Client: The target is the bacterial UPF0102 protein KC871_01170: MNTTQVGRQAEQAAVQWLLQNGYQIIDQNWQTRWCEIDIITKKANVIFFVEVRYRRNDAWGDGIDSITPRKLQQMQFAAELWLTQAKWSHDASLCAMAVAGQPPVVSAFIEL

The starting minibinder is: QPPTEEELEEMMDELMAEITELLKTKEIDFGKGAKEVFDRLDKADTKEEMVEILKEVLEELKAQ

In silico complex, binder last:
Amino acid sequence: MNTTQVGRQAEQAAVQWLLQNGYQIIDQNWQTRWCEIDIITKKANVIFFVEVRYRRNDAWGDGIDSITPRKLQQMQFAAELWLTQAKWSHDASLCAMAVAGQPPVVSAFIEL
Amino acid sequence: QPPTEEELEEMMDELMAEITELLKTKEIDFGKGAKEVFDRLDKADTKEEMVEILKEVLEELKAQ
């Protein structure tokens, strides 16, 4: 299975986890050529912008769980554009979801 | 003197940060314009084009 197929399976696992935990999926793969959000989801009147990170080899690795400052800024830019377009005035949060293994399993969901 | 690739990336980062702050702190009304901003960003084929679009967006937001 190549990297693209693994990434898609990891996102599918993330979506299923969110649904099972009471989140409503608003959008997936919201992107422009220059910025992207993997999953936009909602629970209890809060919007969550989720970056899905997959650990390829089961070993814990700082690079997989580490989002660079540049990536975080890009996520914030994309999220603010989305919130403005949606005219959302309630709480919102940037999050990361760690997915690992084969089959992919969600191992953490953290606020950034 | 044309900017280097690295300088373009820094310019993009700075413009995105400034736009982000305006969106967070002002009650900005894109109206139909929010979709047009996304469409303009998506049409950029180069970092130079992206920088120019971001400058335009920033100026439009400041004018509100």

Consultant: Every structure and binding effect here, however plausible, is a prediction and not a measurement.

Client: The first candidate is D42->A. Binder D42, in helix 2, rests against target T32 and hydrogen-bonds with R33. Would one anticipate weaker predicted binding?

Consultant: Yes, much weaker binding is predicted. Alanine keeps no steady contact, and binder T20 loses its hydrogen bond to target Q73. The aspartate probably helps secure this target loop.

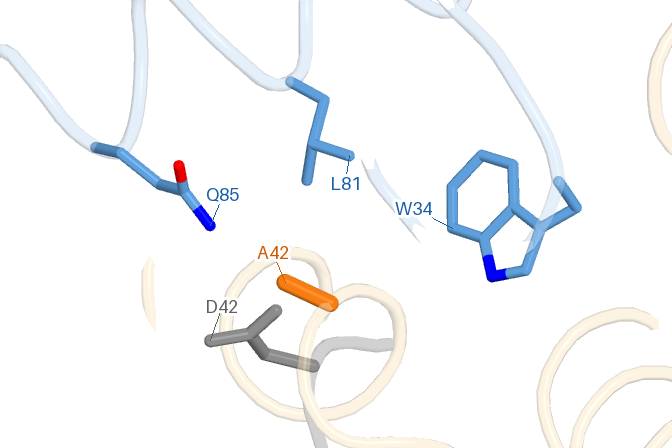
D42->A with target W34, L81 and Q85; close-ups show old side chains in gray, new ones in orange and target residues in blue. The close-ups each come from a single predicted structure, whose polar contacts are dashed; the text follows the consensus of the predictions, so the two can differ.

Client: Binder V37, in helix 2, only grazes target L81. Is complex formation favoured or disfavoured by V37->Y?

Consultant: Disfavoured, the prediction says. Tyrosine finds no lasting partner, and binder L23 and A34 lose packing on target L81, T84 and Q85. The ring may be too bulky here.

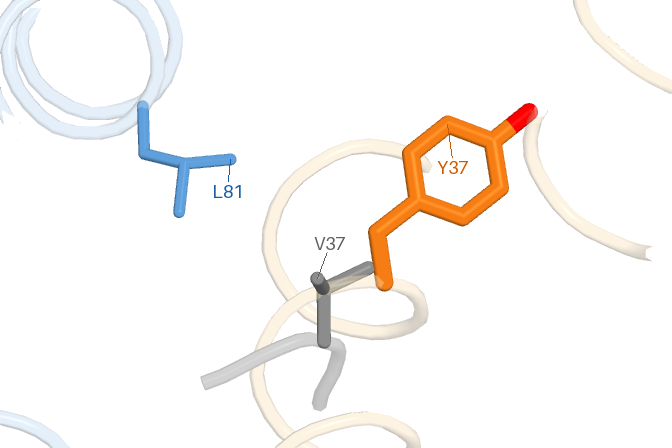
V37->Y with target L81.

Client: Binder K24, in helix 1, lies against target E80. Is predicted binding diminished by K24->R?

Consultant: No, predicted binding is about the same, so lysine stays. Arginine keeps the packing and adds a salt bridge to E80, perhaps worth little because water competes for both charges.

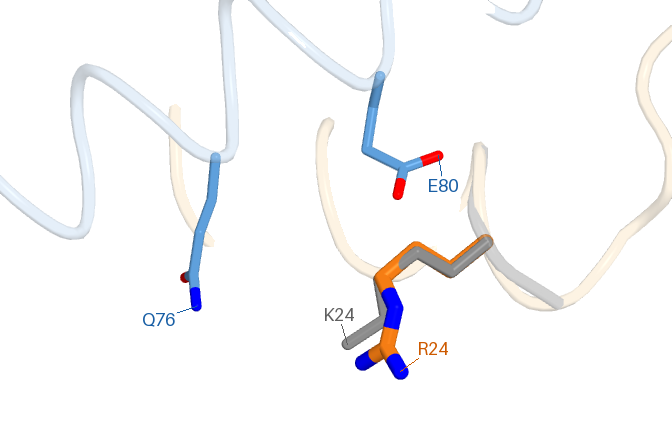
K24->R with target Q76 and E80.

Client: Binder A17, in helix 1, brushes target Q73. What is your best estimate for A17->K?

Consultant: It preserves binding, by this estimate, and is not adopted. Lysine reaches far enough to pack on Q73, but a flexible side chain may pay for that contact in lost freedom.

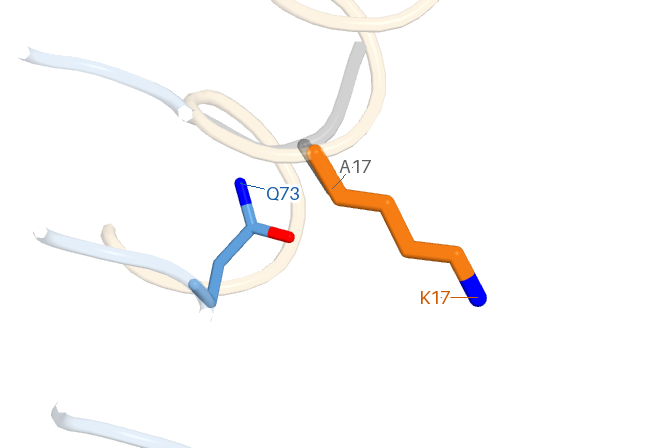
A17->K with target Q73.

Client: Binder D13, in helix 1, forms a salt bridge with target R70. Would you expect D13->W to bind less well?

Consultant: Yes, weaker binding is expected. Tryptophan lies against R70 and Q73, but that packing apparently cannot replace the charge pair.

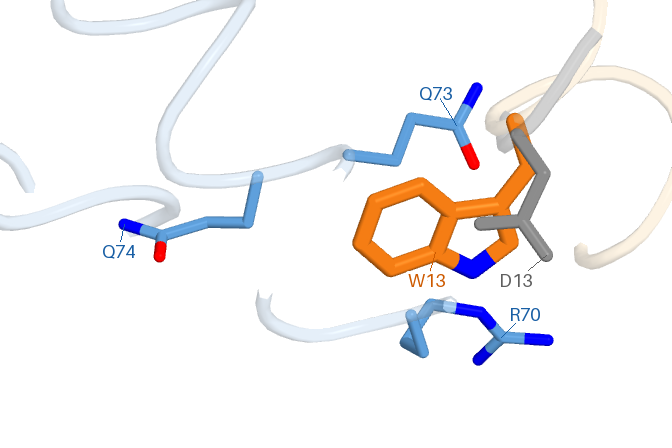
D13->W with target R70, Q73 and Q74.

Client: Binder M12, in helix 1, leans on target W34. Does M12->A favour or disfavour the complex?

Consultant: It favours it in the prediction, and this becomes the working design. Alanine makes no steady contact, but binder M16, A34 and L41 gain packing on target Q74, L81 and T32 respectively, while contacts with T84 and Q85 are lost. Removing bulk may let the helices settle differently.

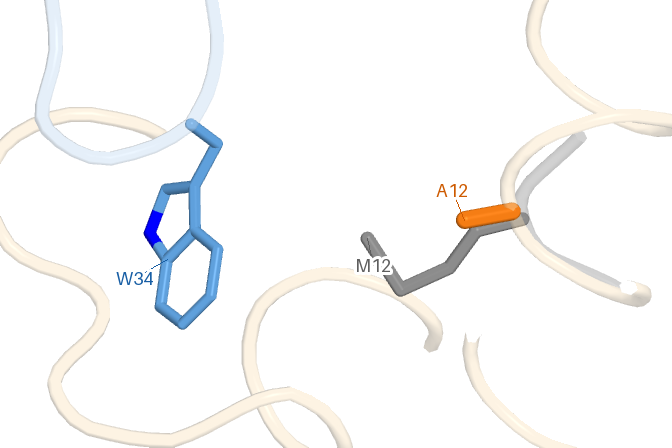
M12->A with target W34.

Client: Binder M50, in helix 3, also touches target W34. Is modelled binding diminished by M50->E?

Consultant: Yes, predicted binding is greatly diminished. No reliable bound arrangement emerges, so there are no contacts to interpret. A charge may be a poor substitute for methionine beside the aromatic ring.

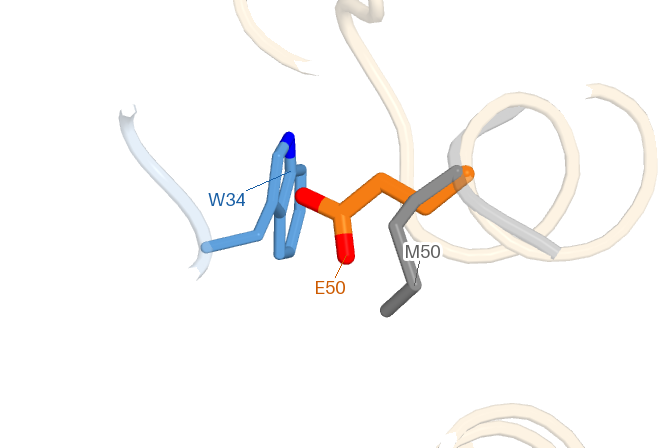
M50->E with target W34.

Client: Binder F38, in helix 2, sits against target W30, T32 and L81. Would you estimate that F38->H strengthens, weakens or preserves binding?

Consultant: Strengthens, by this estimate, so the working design now carries M12->A and F38->H. Histidine gives up L81 but keeps W30 and T32, packs on Q31 and hydrogen-bonds to its backbone. A ring that also offers a polar group seems to suit this loop. Binder L23 and K35 also pick up target T84 and Q85, though two backbone hydrogen bonds disappear elsewhere.

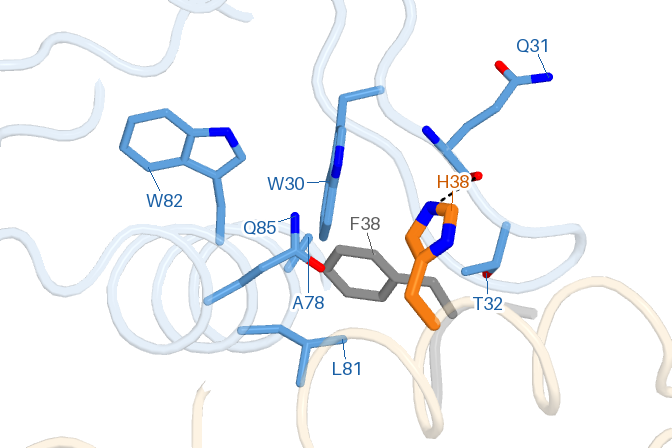
F38->H with target W30, Q31, T32, L81 and Q85.

Client: On this working design, binder M50 still touches target W34. Is weaker binding predicted for M50->E here?

Consultant: Yes, far weaker binding is predicted. Glutamate touches W34 and forms a salt bridge with target R33, but the binder shifts, losing the bridge from its E9 to target R70 and the packing of its I19 on target F77. Both attempts suggest this position needs a nonpolar side chain.

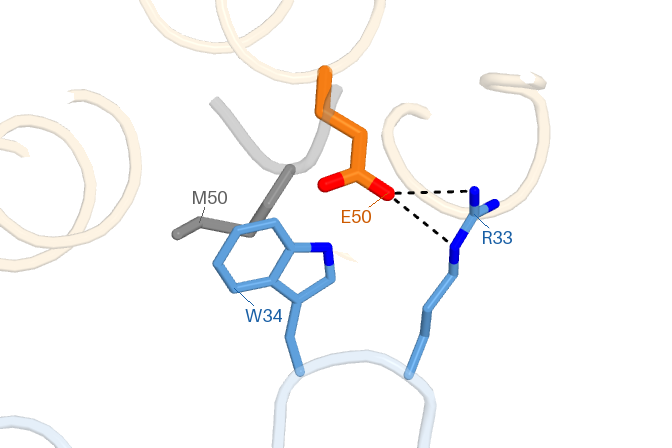
M50->E with target R33 and W34.

Client: Binder L23, in helix 1, nestles against target E80, L81 and T84. Is complex formation favoured by L23->M?

Consultant: No, it is predicted to be disfavoured. Methionine trades T84 for F77, and binder H38 loses its packing on target Q31. Branched leucine probably fits this patch better.

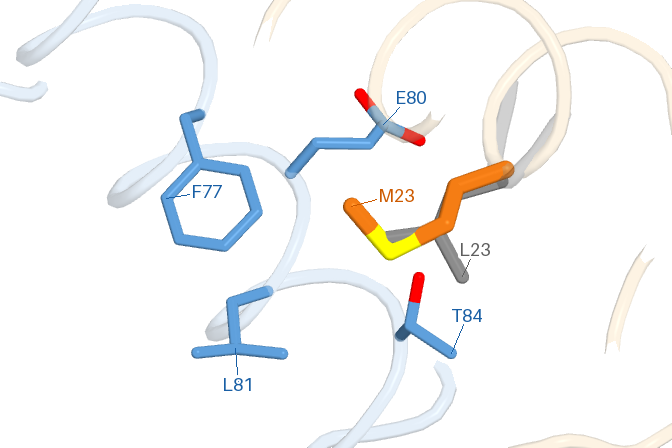
L23->M with target F77, E80, L81 and T84.

Client: Binder E9, in helix 1, packs on target R70 and pairs with its charge. Is computed binding diminished by E9->K?

Consultant: Yes, sharply, in the prediction. Lysine holds no steady contact, and the binder shifts, losing packing along the target helix at Q74, F77 and E80 while making other contacts there. Repulsion from R70 is the likely cause.

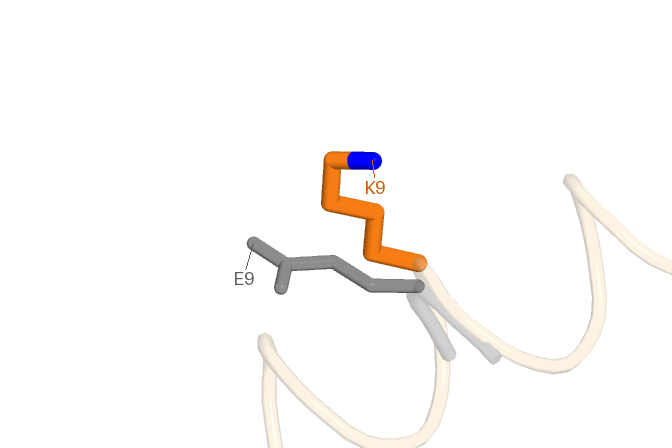
Close-up of E9->K on the binder.

Client: Binder D29, in the loop after helix 1, makes a salt bridge with target K87. What is your estimate for D29->Q?

Consultant: It weakens binding greatly, by this estimate. Neutral glutamine merely skims target T84, and binder L23 comes away from L81 and T84. The charge pair may pin this end of the interface.

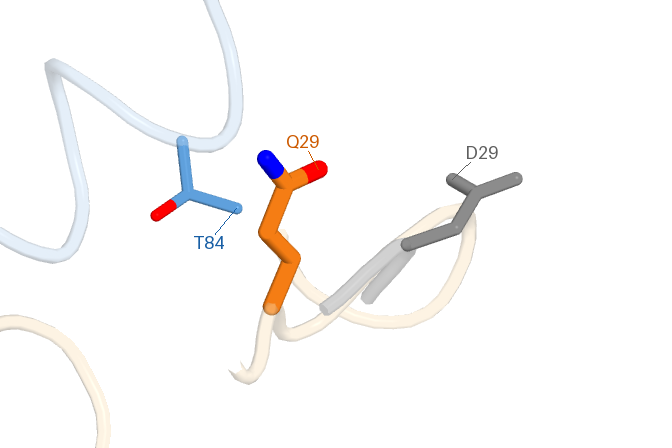
D29->Q with target T84.

Client: Binder A34, in helix 2, lies against target T84 and Q85. Would you expect A34->Q to bind less well?

Consultant: Yes, weaker binding is expected. Glutamine has no steady partner, and neighbouring binder K35 loses target Q85 as nearby contacts rearrange. There may be too little room for a longer side chain.

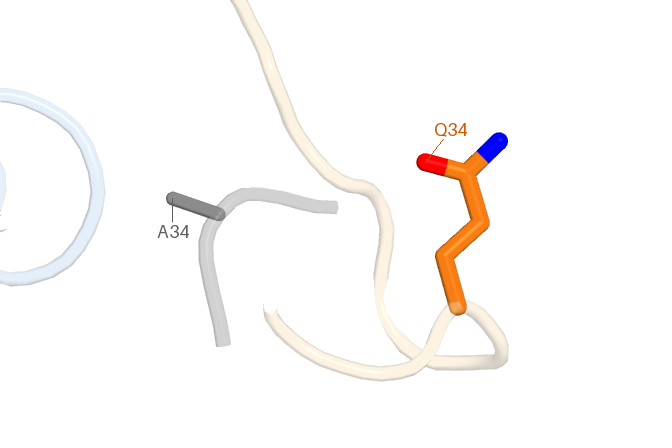
Close-up of A34->Q on the binder.

Client: Binder A44, in the loop after helix 2, packs on target W34 and makes a backbone hydrogen bond with it. Is the complex favoured or disfavoured by A44->W?

Consultant: Strongly disfavoured, as modelled. Tryptophan touches both R33 and W34, but the hydrogen bond moves to R33, and binder M16 and T20 lose target Q74 and E80. The large ring probably disturbs how the binder sits.

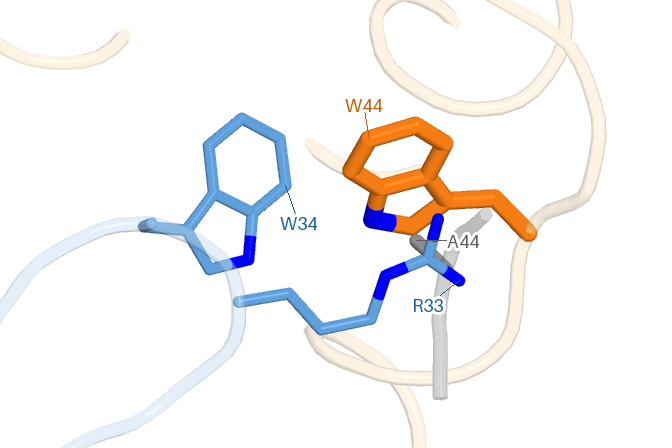
A44->W with target R33 and W34.

Client: At that same alanine against target W34, is modelled binding diminished by A44->V?

Consultant: No, predicted binding is essentially undiminished, though alanine stays. Valine keeps the packing and the hydrogen bond, and binder L41 gains packing on W34. The position seems to tolerate a modest increase in size.

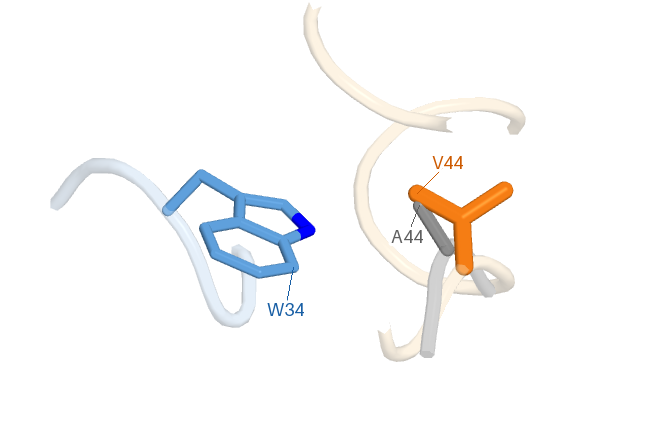
A44->V with target W34.

Client: Back at binder A34, beside target T84 and Q85, does A34->V strengthen, weaken or preserve predicted binding?

Consultant: Weakens, by this estimate. Valine swaps Q85 for L81, and binder K35 and M16 lose target Q85 and Q74, just as with glutamine. Both results point to a need for a small residue.

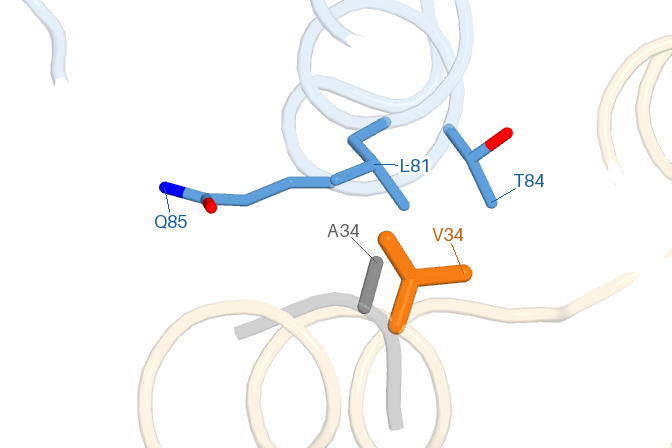
A34->V with target L81, T84 and Q85.

Client: Binder L41, in helix 2, touches target T32 and F77 and makes a backbone hydrogen bond with W34. Is weaker binding expected from L41->M?

Consultant: Yes, much weaker binding is predicted. Methionine keeps all those contacts and adds packing on W34, so the contacts do not explain the drop.

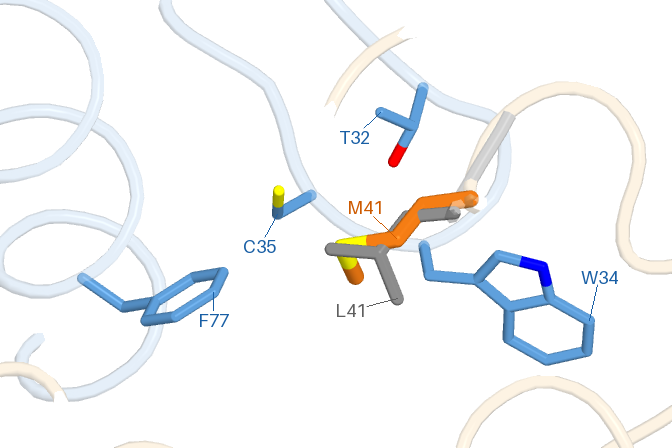
L41->M with target T32, W34, C35 and F77.

Client: Binder G31, in helix 2, is only just within reach of target T84 and Q85. Is complex formation favoured or disfavoured by G31->Y?

Consultant: Heavily disfavoured in the prediction, with no dependable bound structure. Tyrosine might crowd the end of the target helix, or the binder may need glycine's flexibility here, but both are guesses.

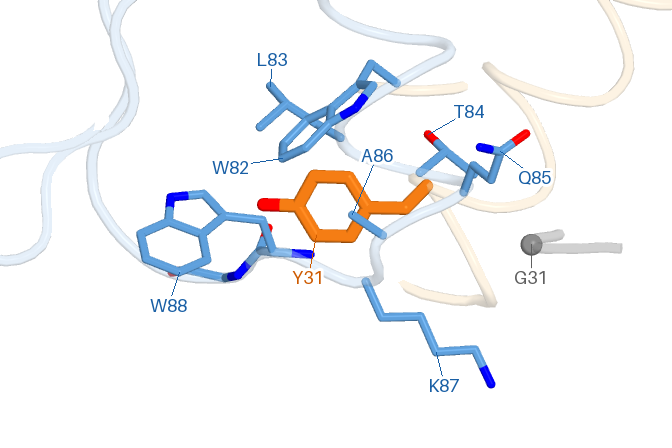
G31->Y with target residues W82 to S89.

Client: Binder K35, in helix 2, rests on target Q85. Is computed binding diminished by K35->T?

Consultant: Yes, it is predicted to be diminished. Threonine hardly reaches Q85, and binder M16 loses target Q74. The shorter, branched side chain probably cannot span the gap, and it suits a helix less well.

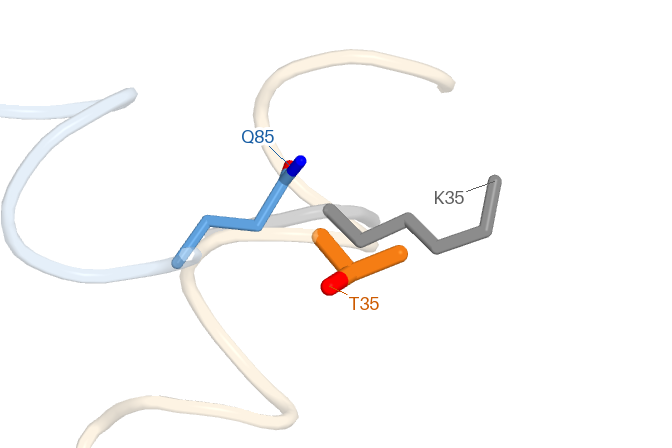
K35->T with target Q85.

Client: Which design is best overall?

Consultant: The working design with M12->A and F38->H, which has a confidently modelled interface and is predicted to bind far better than the start: QPPTEEELEEMADELMAEITELLKTKEIDFGKGAKEVHDRLDKADTKEEMVEILKEVLEELKAQ

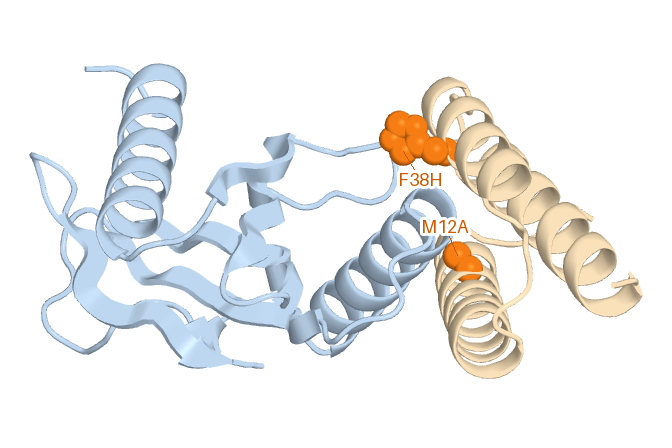
The final complex, with the target in pale blue, the binder in pale orange and the side chains at 12 and 38 as orange spheres.

Client: What does this target want from a binder?

Consultant: The predictions favour a nonpolar centre with charge pairs at its edges. Binder M16, I19, L41 and L54 cover target F77, while L23 and V37 meet L81. Leucine is preferred over methionine at both 23 and 41. Acidic residues at binder 9 and 13 face target R70, and another at 29 faces K87.

Along the target loop from W30 to W34, they favour histidine at binder 38, aspartate at 42, alanine or valine at 44 and nonpolar methionine at 50, with alanine over methionine at 12. Near target T84 and Q85, they favour small residues at binder 31 and 34 and a long one at 35.

They argue against removing or reversing those acidic charges, putting glutamate at 50, or forcing large rings into 31, 37 or 44. An added contact alone, as at 17 or 24, need not improve predicted binding.